# Minibinder edits along a strand of LptC

The target was the lipopolysaccharide export system protein LptC: MNKRQAIPYALLLIAFLTWLYLKPQDELAVLAEHHPSYIAYNLDNTHYDETGKITHKTYATKAISYSDKEITIFENPKVILYITNEQDNSVTTWQVTAQNGTLSENNKLLLFGDVWVKNLSLDQLVQTMNTEKMTVLLAEKELSSQLLVHWQGPQMKQQGIGMWASLASEELIVKKQVKSVYLNENK

The starting design was a 68-residue minibinder: MEIYRIEERSEDGSTVRLYVRNEETGKTRTLVLTRDEPEAAIFFEVGVGVTLELSDELAAALAARAEE

Modelled complex:
């Protein structure tokens, strides 16, 4: 069993590198001392508001929940956000995917590893966004990243460092560099 | 350890039916829970067809309630 002898060393190296990368985040250190409340496989969850309308759907290949800490860790998360315009009842849908995610307090979703945001309705100037780390506030429908973000649509391709967006109010703010050039003929 | 799978919910959303399989013995059973049971909350948060592994503490609590 040659590969079994290498596993402890690989695990130690992975743990050390994870600690160095994430040491400002005490939550991961605490979770290493706790057993999860459950592990879900092929998660497919639909969330509704008080009127019975879908607000978002959450998919993941694996979800590890620590109920006493209100933390859930996802592998390969995919979230579908539903934004209803209350004036005309139209719905815009957005897909957010990543390699990894952490949900805290049932609202703050931290995504990291090849994060993609896509407009599935094709009704906005921006069709996709890509970055390495992004925070999603599920109830507020807000996206943010401190890193380099690329975004593009049919008639533009841009990038910037530091981004905040509200999907509900259709606002996008870039903190540094690269002005957005877009044509908004409908609104 | 036991594996839990959500098989269906009632139309009004008040109950959930679970398939339970003991991985060590291969024995299976069905468990029906209502939303007012505190140990059942997680089964109303995830979709039908999702497979779960529970902590020993939660699994024991479910077993204790089945005796009522």

The site ran from P36 to H47 of the target, mostly in β-strand conformation. The binder's fourth strand lay alongside it, with T51, E53 and the adjoining S55 forming backbone hydrogen bonds to target Y41, I39 and S37. The end of the binder's first helix and the following loop met target L43 to N45.

All structures and outcomes here came from computation, and no affinity was measured. Each candidate was built on, and compared with, the best design so far, called the template.

## The third strand and the helix-to-strand loop

K27->E was predicted to be harmless. This charge reversal lay in the binder's third strand, where neither side chain made steady contact with LptC. It brought no clear gain, so the template kept its lysine.

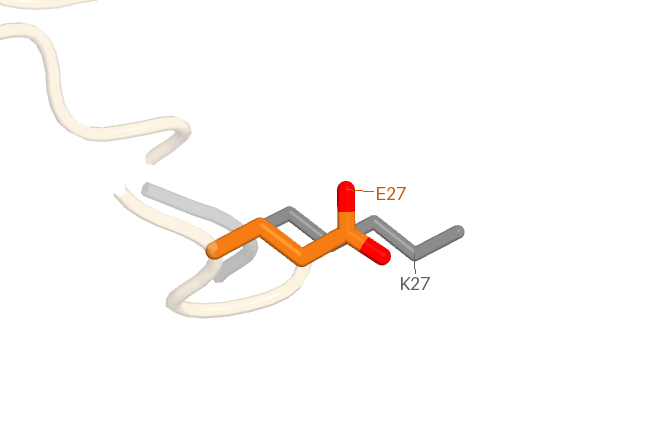
K27->E, with no target residue near enough to draw; close-ups show old side chains in gray, new ones in orange and target residues in blue. Here and below, any dashes link polar atoms that lie close in one sampled model; some don't hold up in repeat predictions, and the text doesn't count them.

E45->Q/V50->F/T51->I was predicted to be harmful. In the template, the backbone of binder E45 hydrogen-bonded to target N45, the loop residue V50 rested against target L43, and T51 paired with and leaned on target Y41. The candidate could not be placed reliably on LptC. A phenyl ring may have crowded the loop, but the edits could not be judged separately.

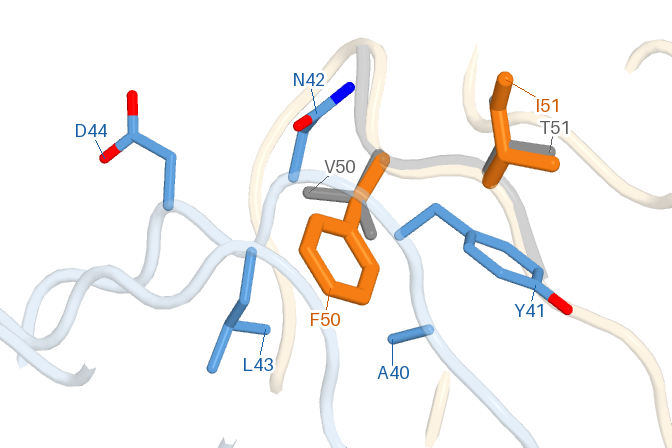
V50->F and T51->I, laid onto the template's pose, beside target A40, Y41, N42, L43 and D44.

Shortening an acid at the end of the first helix, E45->D, was predicted to be harmless. The hydrogen bond to target N45 survived, as expected for one made by the binder's backbone, although binder L52 lost touch with target Y38. The template stayed as it was.

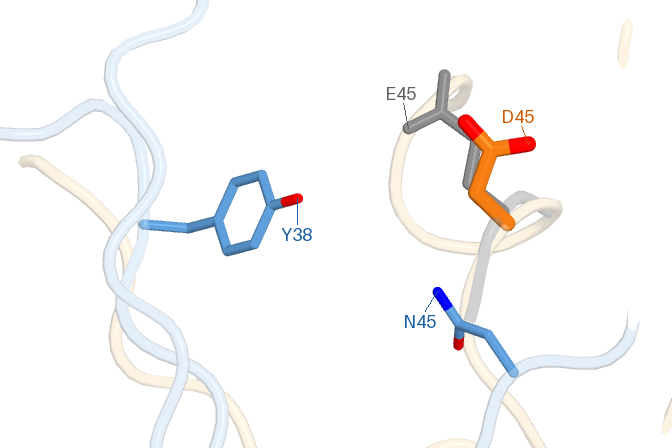
E45->D with target Y38 and N45.

The loop edit V46->D was predicted to be harmful. Valine had offered a nonpolar surface to target L43, and with aspartate the model found no dependable binding arrangement. A carboxylate is costly to shield from water, which may have made it a poor neighbor for leucine.

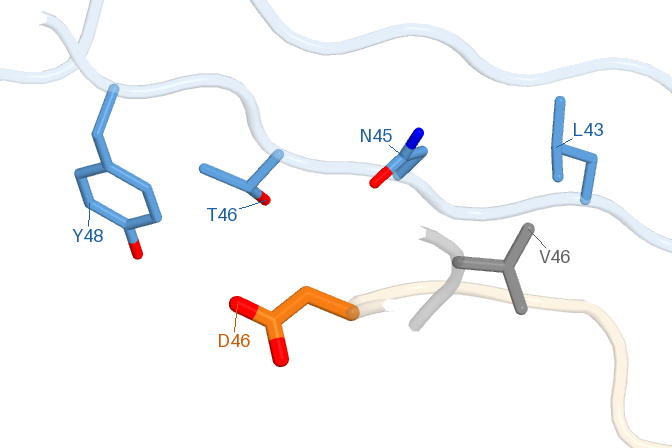
V46->D with target L43, N45, T46 and Y48.

For V46->Y/L52->K/L58->A, the prediction was harmful, and the binder's placement became uncertain. The edits put a large ring where valine had met target L43, charged the strand position that had covered target Y38 and A40, and trimmed a second-helix leucine with no steady target contact. Lysine on that nonpolar patch was a plausible cause, though it was never tested alone.

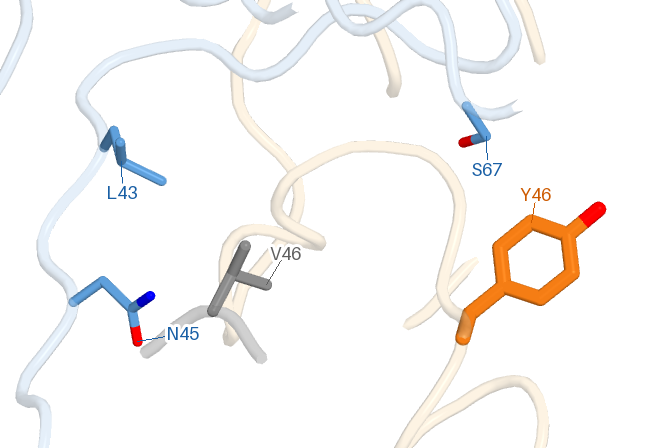
V46->Y, laid onto the template's pose, near target L43, N45 and S67.

V46->T/V50->T/R65->K was predicted to be very helpful and became the template. Both loop valines had lain against target L43. Binder T46 now hydrogen-bonded to target N45, while binder T50 bonded to the backbone of target N42 and D44 and nestled against N42 and L43. The backbone of binder E45 switched from target N45 to the backbone of target T46. Position 65, in the second helix, stayed clear of the target.

Threonine keeps valine's branched shape but replaces a methyl with a hydroxyl, so it probably satisfied nearby polar groups without adding bulk. No candidate isolated any one edit's share of the gain.

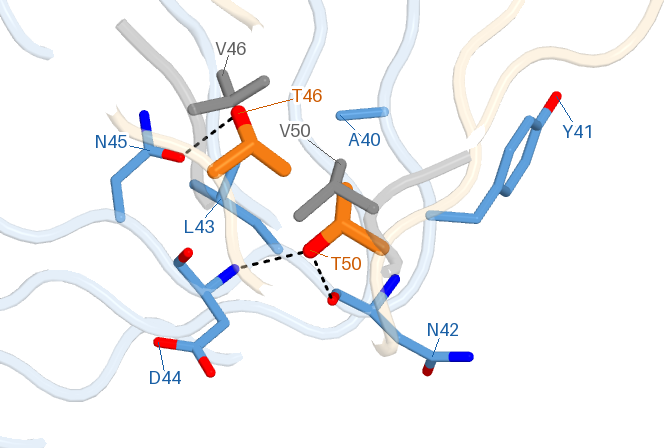
V50->T and V46->T along target A40, Y41, N42, L43, D44 and N45.

## The fourth strand and its surroundings

L52->I was predicted to be harmful. Leucine had reached from the binder's fourth strand to both target Y38 and A40, whereas isoleucine touched only A40. Branching closer to the backbone apparently left the tyrosine less well covered.

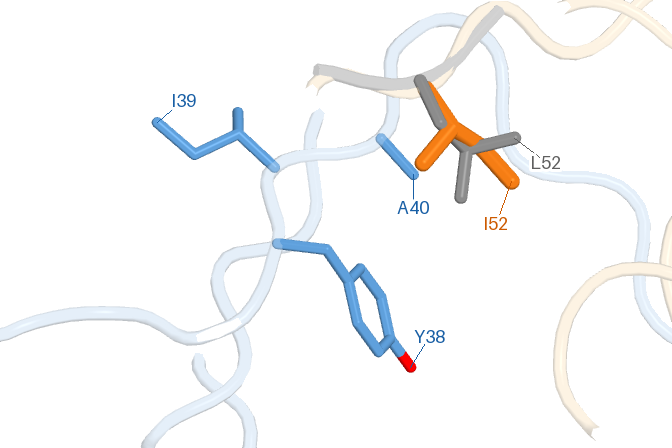
L52->I opposite target Y38, I39 and A40.

The prediction for E45->S/T50->D/E53->I was strongly harmful, with no trustworthy complex emerging. Binder E45 had bonded to target T46 through its backbone, which serine could in principle also do. Aspartate, however, lacks the hydroxyl with which binder T50 could donate a hydrogen bond to the backbone around target N42 and D44. Isoleucine could not reproduce the side-chain hydrogen bond from binder E53 to target Y41. Either loss may have contributed.

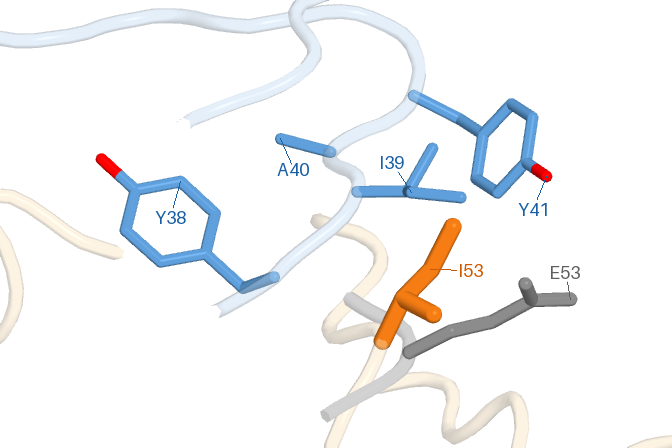
E53->I, laid onto the template's pose, with target Y38, I39, A40 and Y41.

In the second helix, L58->W was predicted to be harmless. Leucine had only grazed target S37, while the larger indole lay against target S37, Y38 and S67. The extra contact brought no clear predicted benefit, and leucine was retained.

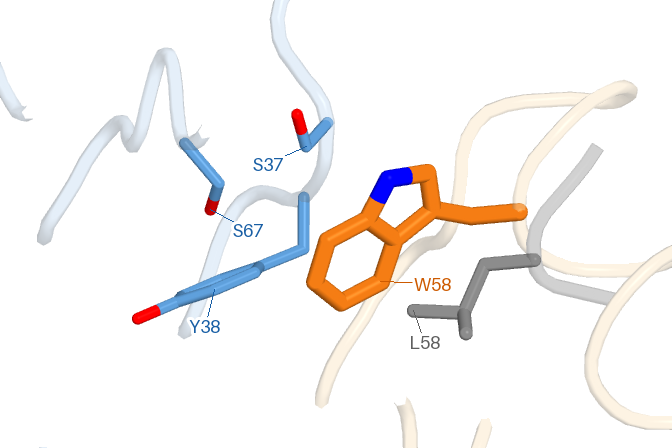
L58->W with target S37, Y38 and S67.

K27->E, tried on the threonine-containing template, was predicted to be helpful and was carried forward. This third-strand position still had no steady target contact with either side chain, so contacts did not explain the gain. An effect on the binder's overall charge or fold was possible, but the earlier neutral result argued against a general rule.

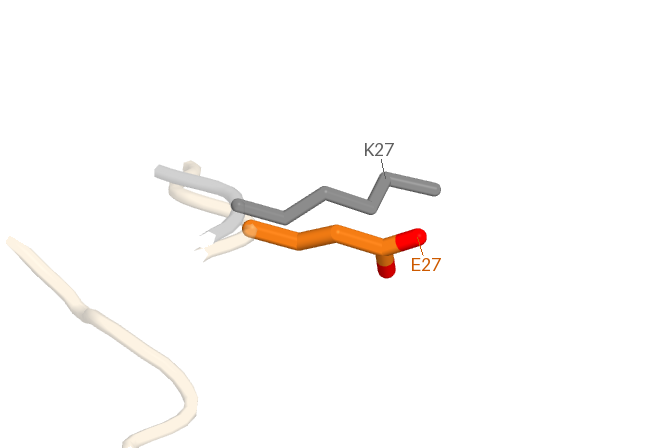
K27->E, with no target residue within drawing range.

## The ends of the paired strand

S55->N, in the loop after the fourth strand, was predicted to be very harmful. Serine had touched target S37, paired with its backbone and added a side-chain hydrogen bond to that backbone. Asparagine kept the touch and the pairing, but its longer side chain bonded to the backbone of target P36 instead.

Contacts shifted elsewhere too: binder T50, L52 and E53 lost their packing against target N42, Y38 and Y41, respectively, while binder T51 settled against Y41 and E53 against I39. The redirected bond may have disturbed the fit along the strand.

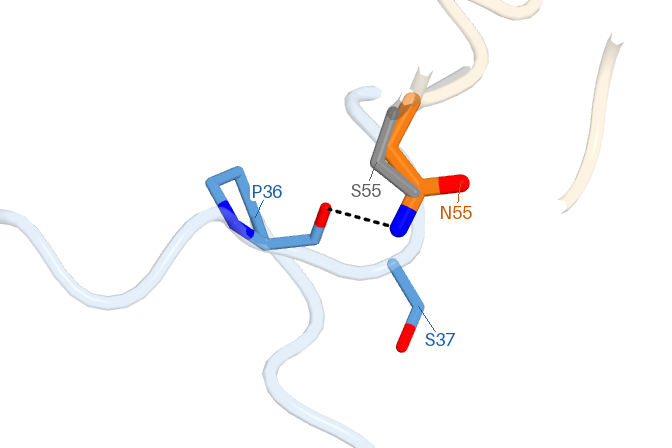
S55->N beside target P36 and S37.

S55->P was predicted to be strongly harmful. Proline still touched target S37 but, having neither a backbone NH nor a hydroxyl, made none of serine's hydrogen bonds. At the far end of the site, binder E45 and T46 lost their bonds to target T46 and N45, and binder T50 drew away from target N42. This suggested that position 55 helped to seat the whole binding edge.

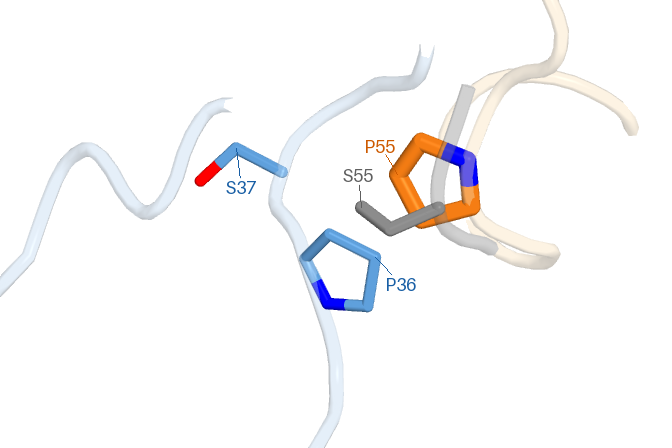
S55->P beside target P36 and S37.

E45->R/L52->M/L54->F came out as very harmful in the prediction, leaving the binder without a credible position on LptC. The edits reversed the charge of the helix residue bonded to target T46, put flexible methionine over target Y38 and A40, and enlarged a strand residue that had merely brushed target S37 and Y38. The damage could not be traced to any one of them.

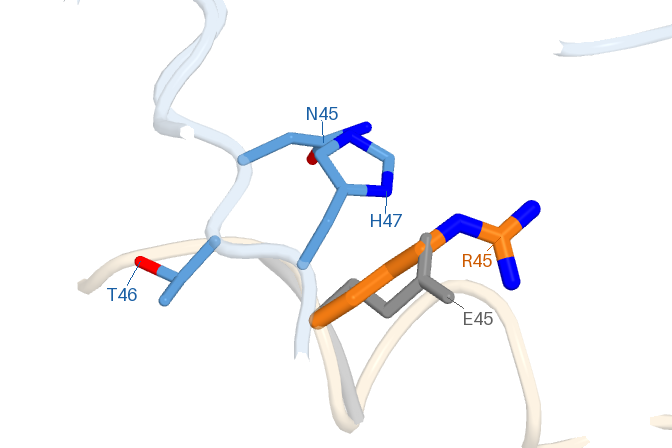
E45->R near target N45, T46 and H47.

## The Y38 patch and the flanking loops

L52->F was predicted to be helpful and joined the template. Phenylalanine kept leucine's contacts with target Y38 and A40, and binder L58 now also rested against Y38. The broad ring probably filled the space beside the small alanine and covered the tyrosine better, consistent with the poorer result when isoleucine fell short of it.

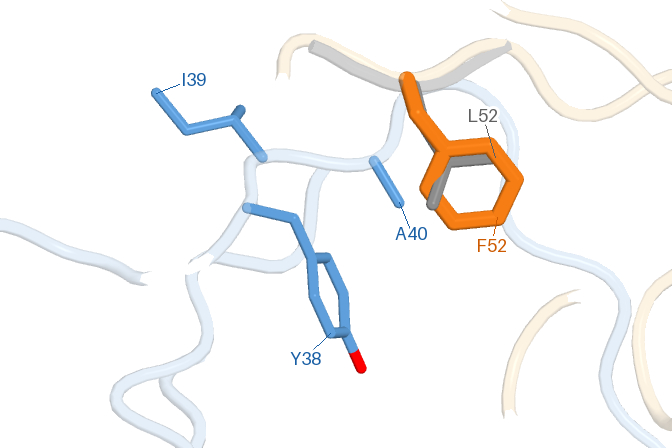
L52->F opposite target Y38, I39 and A40.

E37->D, in a binder loop, was predicted to be very harmful. Neither acid made steady contact with LptC. Elsewhere, binder E45 gained packing against target T46 and a hydrogen bond to target H47, while binder T50 lost contact with target N42. These shifts did not readily explain so large a penalty, though shortening the side chain may have altered the binder's own loop.

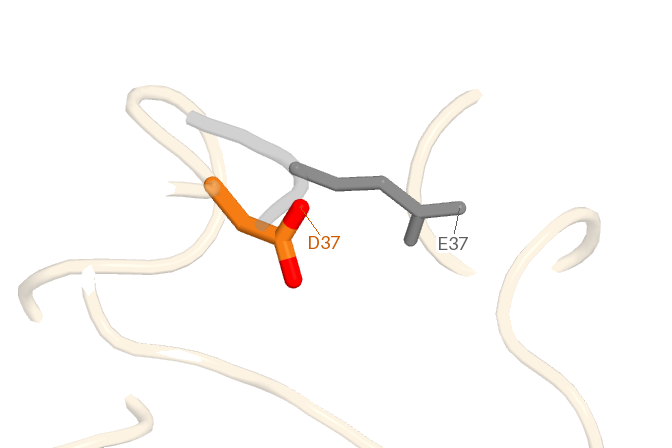
E37->D, with no target residue close enough to show.

With S55->T, the predicted effect was harmful. Threonine preserved the backbone pairing and packing with target S37 but lost the side-chain hydrogen bond to its backbone. The added methyl may have turned the hydroxyl away. Every replacement tried for this serine had lost that bond.

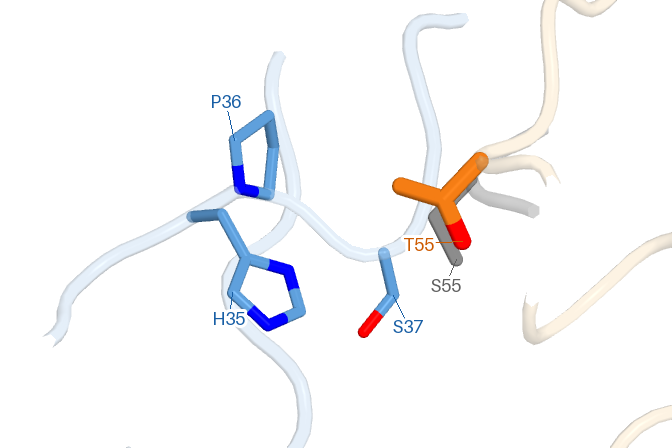
S55->T with target H35, P36 and S37.

G49->F/F52->W/L58->W was predicted to be strongly harmful, and no convincing complex was modelled. The loop glycine had only skimmed target Y41 and N42, while binder F52 and L58 had shared target Y38, with F52 also covering A40. Two indoles may have crowded that tyrosine, or the loop may have needed glycine's flexibility. L58->W alone had been tolerated, but with leucine at position 52.

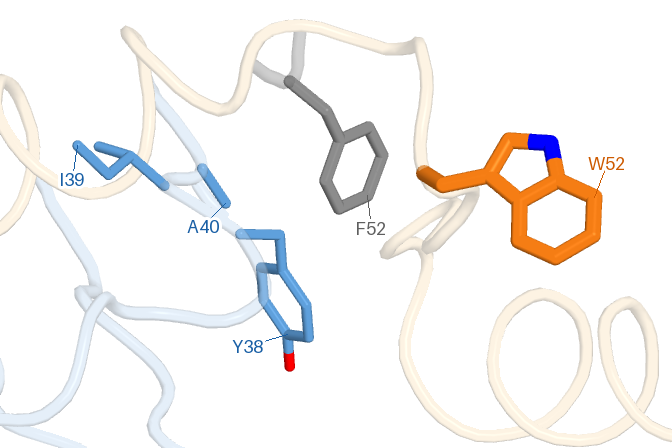
F52->W, laid onto the template's pose, with target Y38, I39 and A40.

## The complete interface

The best design carried K27->E/V46->T/V50->T/L52->F/R65->K. Its predicted interface was confident and far better than the starting one.

Its sequence was: MEIYRIEERSEDGSTVRLYVRNEETGETRTLVLTRDEPEAAIFFETGVGTTFELSDELAAALAAKAEE

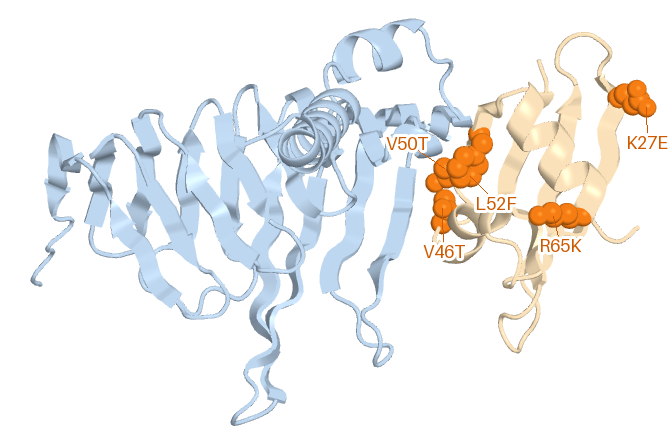
The final complex, with the target in pale blue, the binder in pale orange and side chains that differ from the start as orange spheres.

The predictions favored a binder that paired with LptC's strand, using the backbone of binder E45, G47, T51, E53 and S55 to meet target T46, D44, Y41, I39 and S37, respectively. Serine was preferred at position 55, where its hydroxyl reached the backbone of target S37. Phenylalanine at 52 best covered target Y38 and A40, with binder I42 and L58 also surrounding the tyrosine. Binder E53 supplied a hydrogen bond and packing to target Y41.

Near target N42 to N45, the predictions favored small, hydroxyl-bearing threonines at binder positions 46 and 50, introduced together, although only T50 retained steady contacts in the final model. They disfavored aspartate at binder positions 37 and 46, isoleucine at 52, and asparagine, proline or threonine at 55. Candidates combining a new bulky aromatic with other interface edits also fared poorly, and extra contact alone did not ensure a better prediction.